# A nanobody against the bacterial RNA-binding protein KhpA

Target, KhpA: MPETMTGELVEYLAKVLVDHPEAVSVTEEVHGDRVTVHLTVHEDDYGKVIGKGGRIATSLRTLAKVAAVREDVRVNVEIGH

Starting nanobody (numbered sequentially, like the target): QVQLQESGGGLVQPGGSLRLSCAASGFTSSIAYMGWFRQAPGKEREFVAASDWYDGSTNYADSVKGRFTISTDNAKNTVYLQMNSLNSGDTAVYYCAAQLYYTPDDYNPERYDYWGQGTQVTVSS

The predicted pose of the binder on its target:
């Protein structure tokens, strides 16, 4: 389970957006004060979390900005296989 | 890892314009902010402009607001700085920089993970 605000939000939103919520996986890679939130979904669902023109993915990264301020951490979101 | 290469610097007359480019290579999908900084001889490096790589939101130092425009071309992994109405106070080495992780601010040079080598801009008659 994700330990960061960004990880929790990304997991929740991805599960709402996809056809296969049971395949949603969020992992967190920590290097010092830096956290990379890795989102993977069912192969048929990547379009739903990226969105047309990348708009959904951009919204997820905007949430990372909010989380960085609130948690005083360095965070980013990677969406991929 | 990301590597950054600036171009477009040179000598320009007061009131003139230049467009700086910064090509990112190596790794670009996780960039949070791209920024431009500058350093005049004997001075500390100062913030010029930054852009969120994905949503395009921008921030500018007060001294360049209205005269400089930062923009990105994500397909080319390139960030630009359009500099108009240049004056002698703009003479400096301009550095492109990348922040890979979102942080509370986009203006603090200590937050930036990668730096280009710099390109000289000289404004003189």
């Amino acid at each position: 389970m994700p330990e960061t605000m960004t990880g929790e939000l990304v997991e929740y939103l991805a599960k709402v957006l996809v056809d296969h919520p049971e395949a949603v996986s969020v992992t967190e890679e920590v290097h010092g004060d830096r956290v990379t939130v890795h989102l993977t979904v069912h192969e048929d669902d990547y379009g739903k979390v990226i969105g047309k023109g990348g708009r959904i993915a951009t919204s997820l990264r905007t949430l990372a900005k909010v989380a960085a301020v609130r948690e005083d951490v360095r965070v980013n979101v990677e969406i991929g296989h | 890892q990301v590597q950054l290469q600036e171009s477009g610097g040179g000598l320009v007359q007061p009131g003139g314009s230049l467009r700086l480019s910064c090509a990112a290579s190596g790794f670009t999908s996780s960039i949070a902010y791209m920024g431009w900084f500058r350093q005049a001889p004997g001075k500390e490096r100062e913030f010029v402009a930054a852009s969120d790589w994905y949503d395009g939101s921008t921030n500018y130092a007060d001294s360049v607001k209205g005269r400089f425009t930062i923009s990105t071309d994500n397909a080319k992994n390139t960030v630009y700085l359009q500099m108009n109405s240049l004056n002698s106070g703009d003479t400096a080495v301009y550095y492109c920089a990348a922040q890979l992780y979102y942080t509370p601010d986009d203006y603090n040079p200590e937050r930036y993970d990668y730096w280009g080598q710099g390109t000289q801009v000289t404004v003189s008659s």

All structures and binding effects described here are computed predictions, and none has been measured.

## The CDR3 loop and the target's Arg74

Honestly, the Tyr101Trp and Arg111Lys double mutant looks like a big step backward in predicted binding. In the starting design, our first template, Tyr101 lies against the target's Arg34, Val35, Arg74 and Val75 and hydrogen-bonds to Thr36, while binder Arg111 sits near the similarly charged Arg74. The mutant cannot be placed reliably on the target, and we cannot tell which change is responsible.

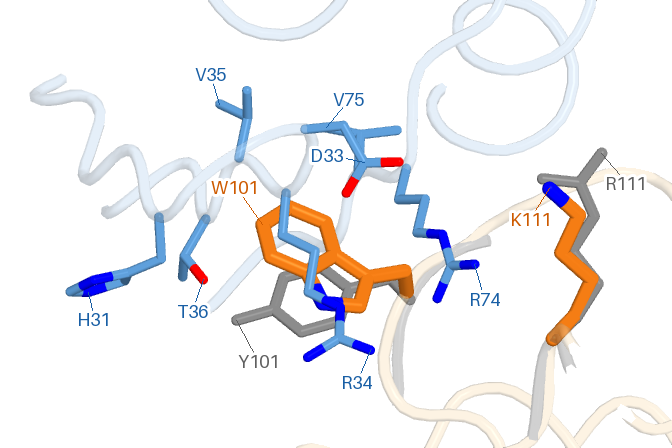
Tyr101Trp and Arg111Lys laid onto the template's pose near target Arg34, Thr36 and Arg74, with old side chains gray, new ones orange and target residues blue. In every panel, a dashed line is a polar contact in that particular model; a bond that most other predictions lack is treated as absent in the text.

Swap in Leu100Ser and Pro104Leu and the binder ends up far weaker in the prediction, with no convincing pose. The template's Leu100 makes a backbone hydrogen bond with target Asn76, and its Pro104 grazes target Ala68, Val69 and Asp72. Losing either leucine's bulk or proline's rigidity might unsettle the loop.

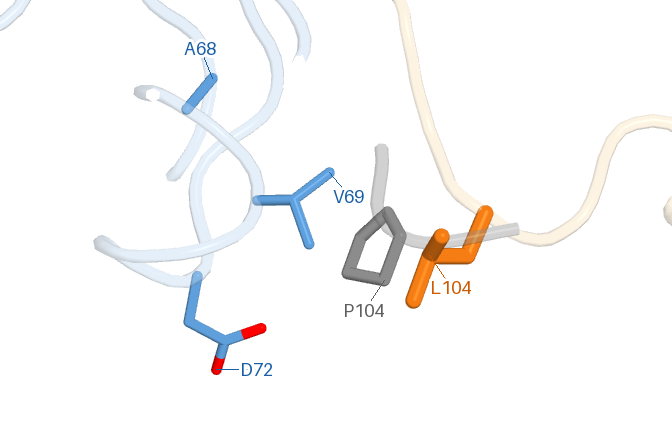
Pro104Leu beside target Ala68, Val69 and Asp72.

Arg111Tyr, applied to this binder, yields a tighter predicted complex. The arginine held a positive charge close to target Arg74, whereas tyrosine rests against that residue and forms a backbone hydrogen bond with it. Trading likely repulsion for a neutral ring, a good partner for arginine's flat end, plausibly explains the gain. This mutant becomes the template.

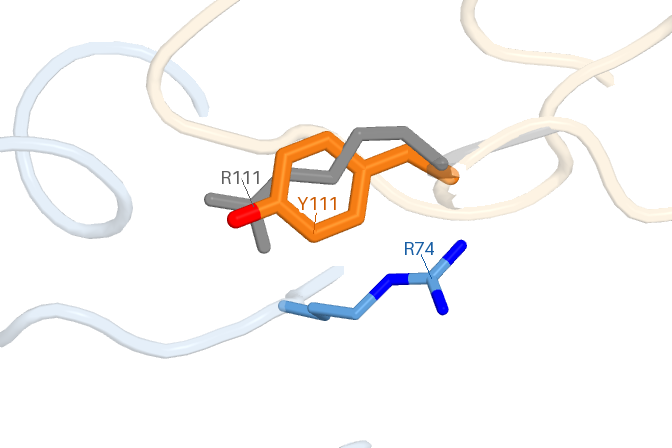
Arg111Tyr beside target Arg74.

If Tyr101Trp is engineered into this template, the target is expected to find it a tighter partner. Tryptophan keeps the hydrogen bond to target Thr36 and the packing against Arg34, Arg74, Val75 and Asn76, but gives up packing against Val35 and Thr36. Binder Tyr102 also gains contact with Asn76. The broader ring may suit the two arginines better, and the earlier failure now seems to reflect Lys111 or that particular pairing. Trp101 joins the template.

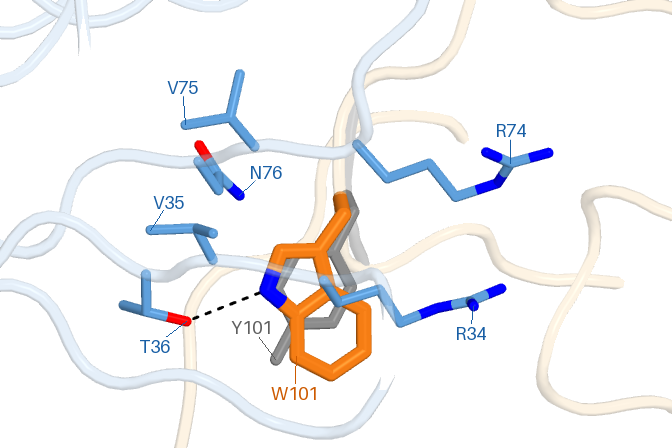
Tyr101Trp among target Arg34, Thr36, Arg74, Val75 and Asn76.

## The helix around the target's Lys65

The Tyr33His mutant is predicted to be affinity-lowering. Tyr33, in the binder's CDR1, only brushes target Lys65, and histidine keeps no lasting contact with the target. So light a contact hardly explains the loss, though the larger ring may also support neighboring binder residues. The template keeps Tyr33.

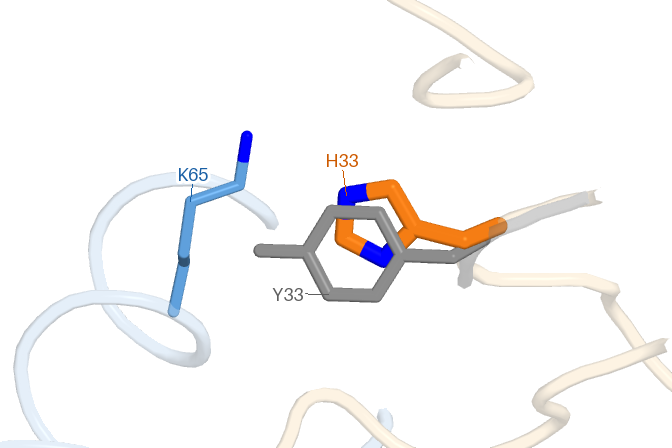
Tyr33His near target Lys65.

Honestly, Tyr102Glu looks like a major step backward in the model. The binder's Tyr102 lies against Arg61, Ala64 and Lys65 of the target helix and against Asn76, while its backbone hydrogen-bonds to the backbone of target Val75. With glutamate, no reliable pose emerges. A negative charge might seem attractive here, but it apparently cannot replace the ring's packing.

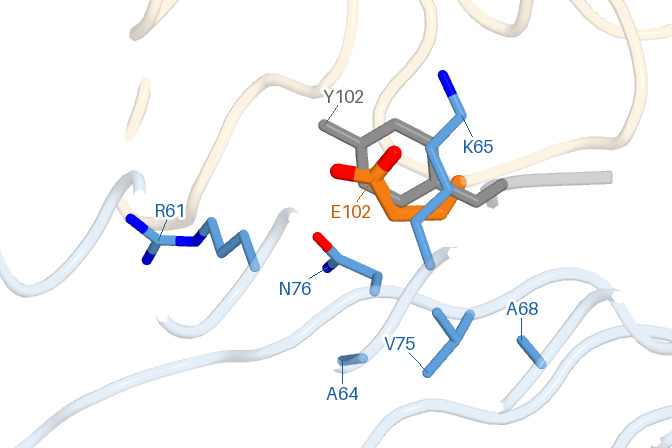
Tyr102Glu among target Arg61, Ala64, Lys65, Val75 and Asn76.

Swap in Tyr102Leu and predicted binding ends up much weaker. Leucine is hydrophobic and could in principle make the same backbone bond to target Val75, yet the complex is left without a dependable arrangement. The site seems to need something more specific, perhaps tyrosine's length and flat face.

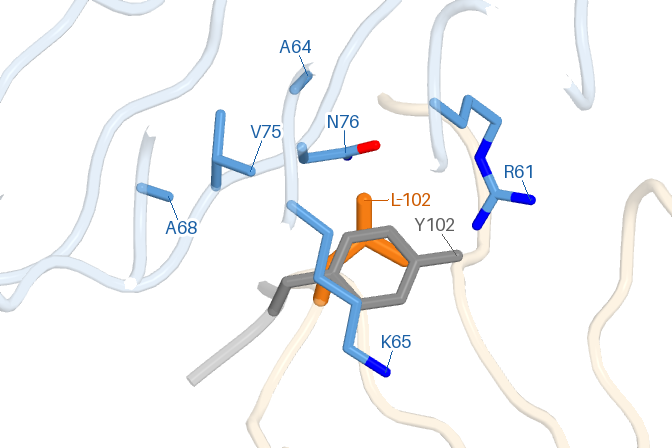
Tyr102Leu beside target Arg61, Ala64, Lys65 and Val75.

Asp52Gly, applied to the template, yields a far looser predicted binder. Asp52 in CDR2 forms a salt bridge with target Lys65, and the mutant has no well-defined position on the target. Glycine removes the charge and adds backbone flexibility, and either could matter. Binder Asp55, which pairs with the same lysine, is apparently not enough.

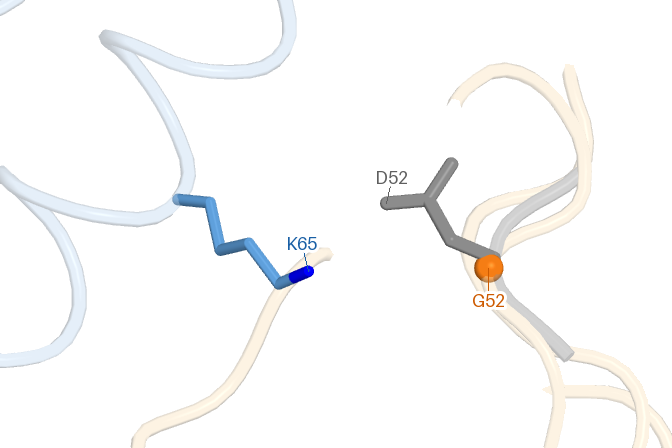
Asp52Gly near target Lys65.

## Contacts across the target's strands and helix

If Ile31Thr and Asp113Glu are engineered in together, the target is predicted to find the binder a much looser partner. The template's Ile31 makes only glancing contact with target Asn76, while its Asp113 forms a salt bridge with target Arg34. The mutant does not dock convincingly. Glutamate's extra length could misplace the charge, or the more polar threonine could disturb CDR1.

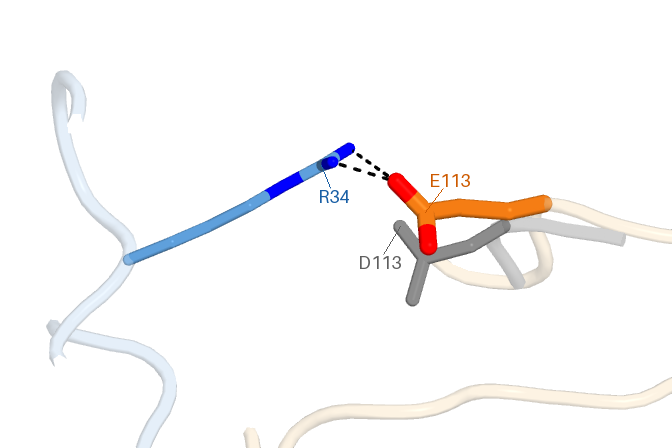
Asp113Glu near target Arg34.

The mutant combining Tyr102His and Pro104Ala comes out as strongly affinity-lowering in the prediction. It puts a smaller, more polar ring where tyrosine covered the target helix, and removes a proline that rests on target Asp72. No trustworthy pose remains. This fits the sensitivity of binder position 102, though the alanine may contribute too.

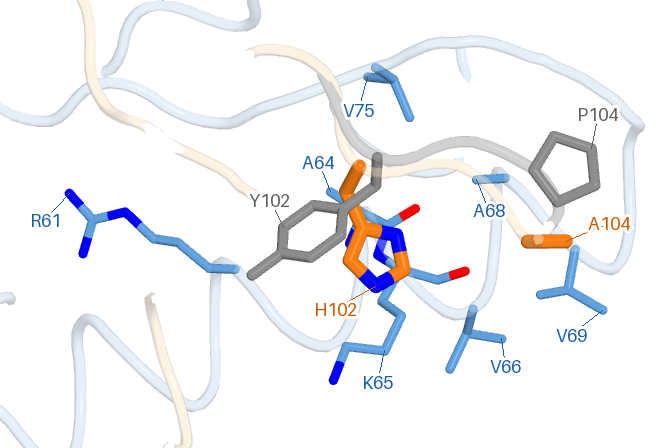
Tyr102His and Pro104Ala laid onto the template's pose near target Arg61, Ala64, Lys65 and Val75.

Honestly, the Trp101Glu mutant looks like a large step backward in computed affinity. The template's tryptophan spans target Arg34, Arg74, Val75 and Asn76, and with glutamate the model finds no settled complex. As at binder position 102, complementary charge seems a poor substitute for a broad ring.

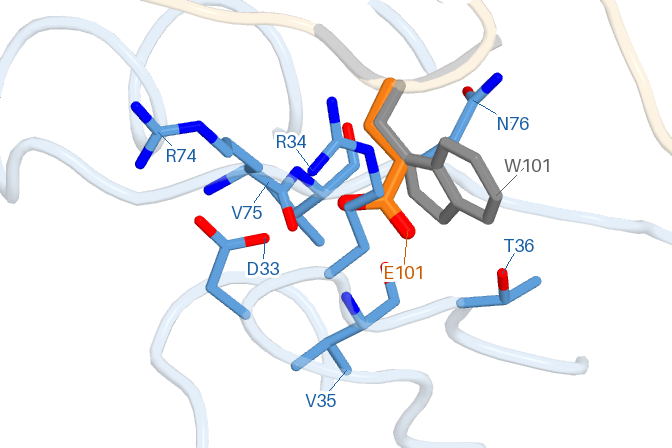
Trp101Glu laid onto the template's pose near target Arg34, Thr36 and Arg74.

Swap in Trp101Arg and Asp113Asn and the binder ends up far weaker by prediction, again lacking a credible pose. One change replaces the ring with a positive charge beside target Arg34 and Arg74, and the other neutralizes the binder's salt-bridge partner for Arg34. Both make the binder more positive at an already positive patch, but their effects cannot be separated.

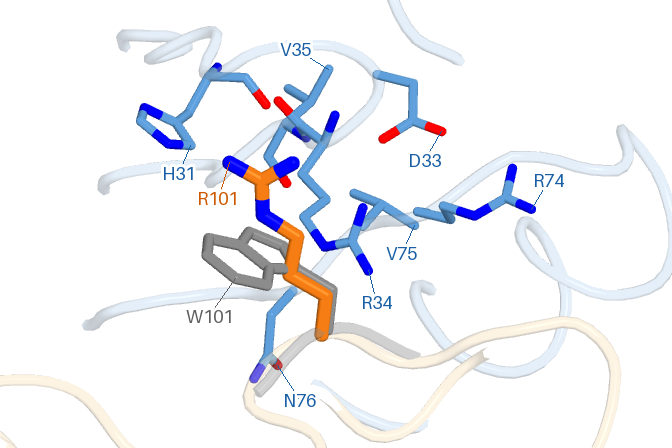
Trp101Arg laid onto the template's pose near target Arg34, Arg74 and Val75.

Ser57Asn and Tyr102Lys, applied together, yield a much looser modelled binder that cannot be positioned with confidence. The template's Ser57, in CDR2, just skims target Lys65. Lysine at binder position 102 gives up the ring and would bring a positive charge toward target Arg61 and Lys65. That makes it the likelier cause, although Ser57Asn is not tested alone.

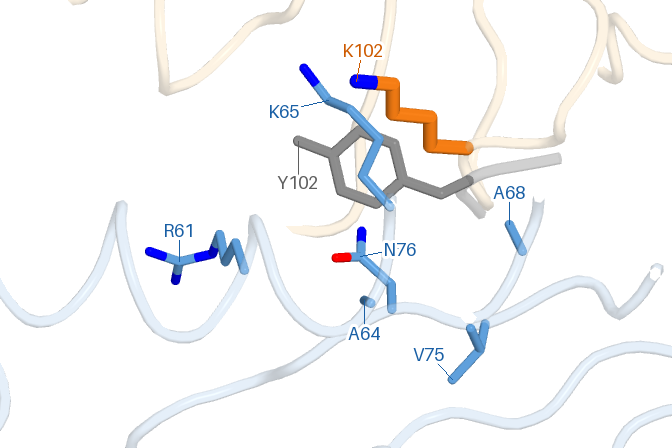
Tyr102Lys beside target Arg61, Ala64 and Lys65.

If Trp101Phe is engineered into the template, the target is expected to find it a looser partner. Phenylalanine preserves the packing against target Arg34, Arg74, Val75 and Asn76 and adds Val35, but loses the hydrogen bond to Thr36. Tyrosine and tryptophan both make that bond, which suggests that a ring holds the pose and a polar group on it adds grip. Trp101 stays.

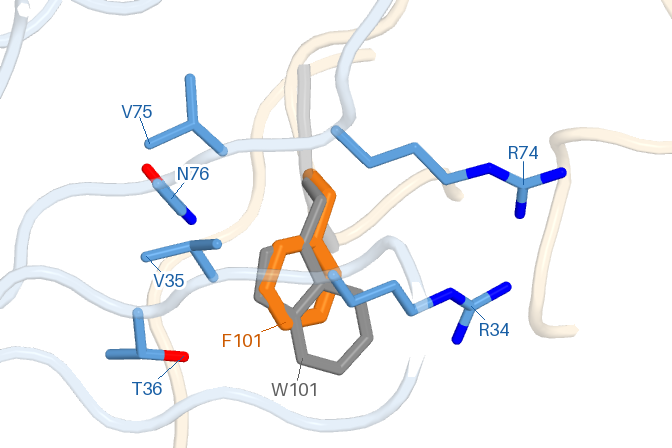
Trp101Phe among target Arg34, Val35, Thr36 and Arg74.

## CDR1 and its neighbors

The Tyr33Gln mutant is computed to be sharply affinity-lowering. Glutamine loses tyrosine's light touch on target Lys65, and the whole binder shifts. Its Asp55 loses the salt bridge to Lys65, and its Tyr102 comes away from target Ala64 and Asn76. Taken with the milder loss for histidine, this suggests that the ring at position 33 helps hold other binder residues in place.

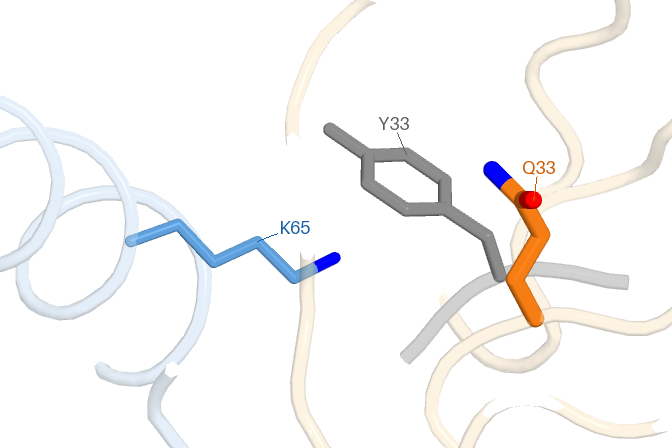
Tyr33Gln near target Lys65.

Honestly, the Ser29Tyr and Thr103Ser mutant looks like an improvement in predicted binding. Binder Ser29 scarcely reached target Glu78, whereas tyrosine lies against Thr36 and Glu78 and hydrogen-bonds to target Glu29. Binder Ser103 rests on target Arg74 as threonine did. The binder's Trp101, Tyr102 and Tyr111 also show backbone hydrogen bonds with Arg74, while Trp101 loses its packing on Asn76. The gain could come from tyrosine's reach, a subtly resettled CDR3, or both, and the two changes are carried forward together.

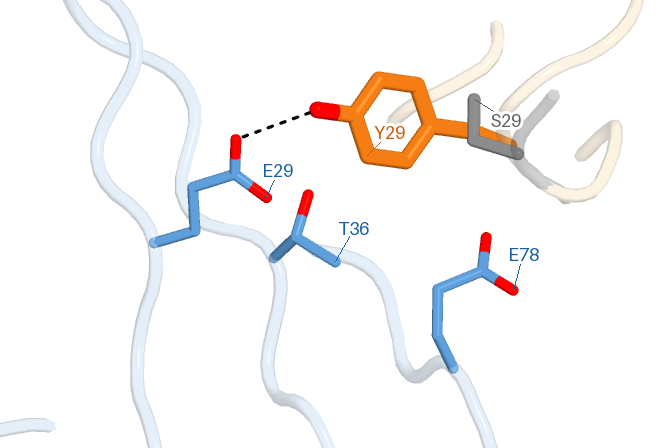
Ser29Tyr beside target Glu29, Thr36 and Glu78.

## The whole interface

The best design carries Ser29Tyr, Tyr101Trp, Thr103Ser and Arg111Tyr. It is predicted to bind far better than the starting nanobody, and its interface is modelled with confidence.

Final sequence: QVQLQESGGGLVQPGGSLRLSCAASGFTYSIAYMGWFRQAPGKEREFVAASDWYDGSTNYADSVKGRFTISTDNAKNTVYLQMNSLNSGDTAVYYCAAQLWYSPDDYNPEYYDYWGQGTQVTVSS

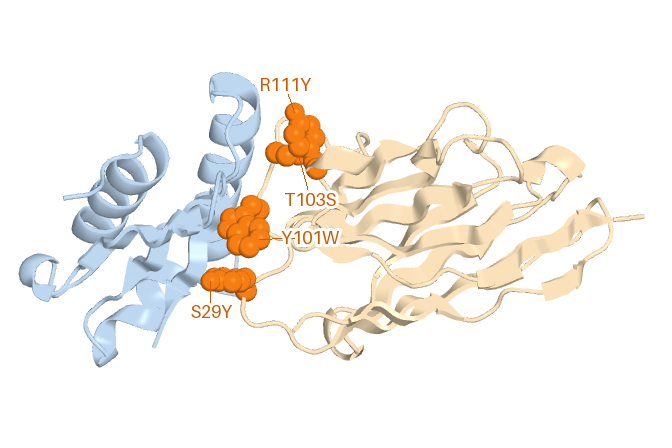
The final complex, with KhpA pale blue, the nanobody pale orange and the side chains that differ from the start as orange spheres.

The predictions favor a binder that meets KhpA's positive surface with aromatic rings and well-placed aspartates. Binder positions 101 and 102 form the center. Position 101 does best with tryptophan, a broad ring that lies against target Arg34 and Arg74 and hydrogen-bonds to Thr36. Position 102 favors tyrosine against the target helix, with its backbone paired to target Val75.

Around this center, the models favor keeping binder Asp52 and Asp55 opposite target Lys65, and binder Asp113 opposite target Arg34 and Arg74. They prefer tyrosine at binder position 33, probably as a support, and at 111, beside target Arg74. The binder's Tyr29, favored in combination with Ser103, extends the interface to target Glu29 and Glu78.

The predictions argue against placing positive charge near the target's arginines, exchanging the central rings for charged or aliphatic side chains, and removing Asp52. Changes to binder Leu100, Pro104 and Asp113 also call for caution, though each fares badly only as part of a pair.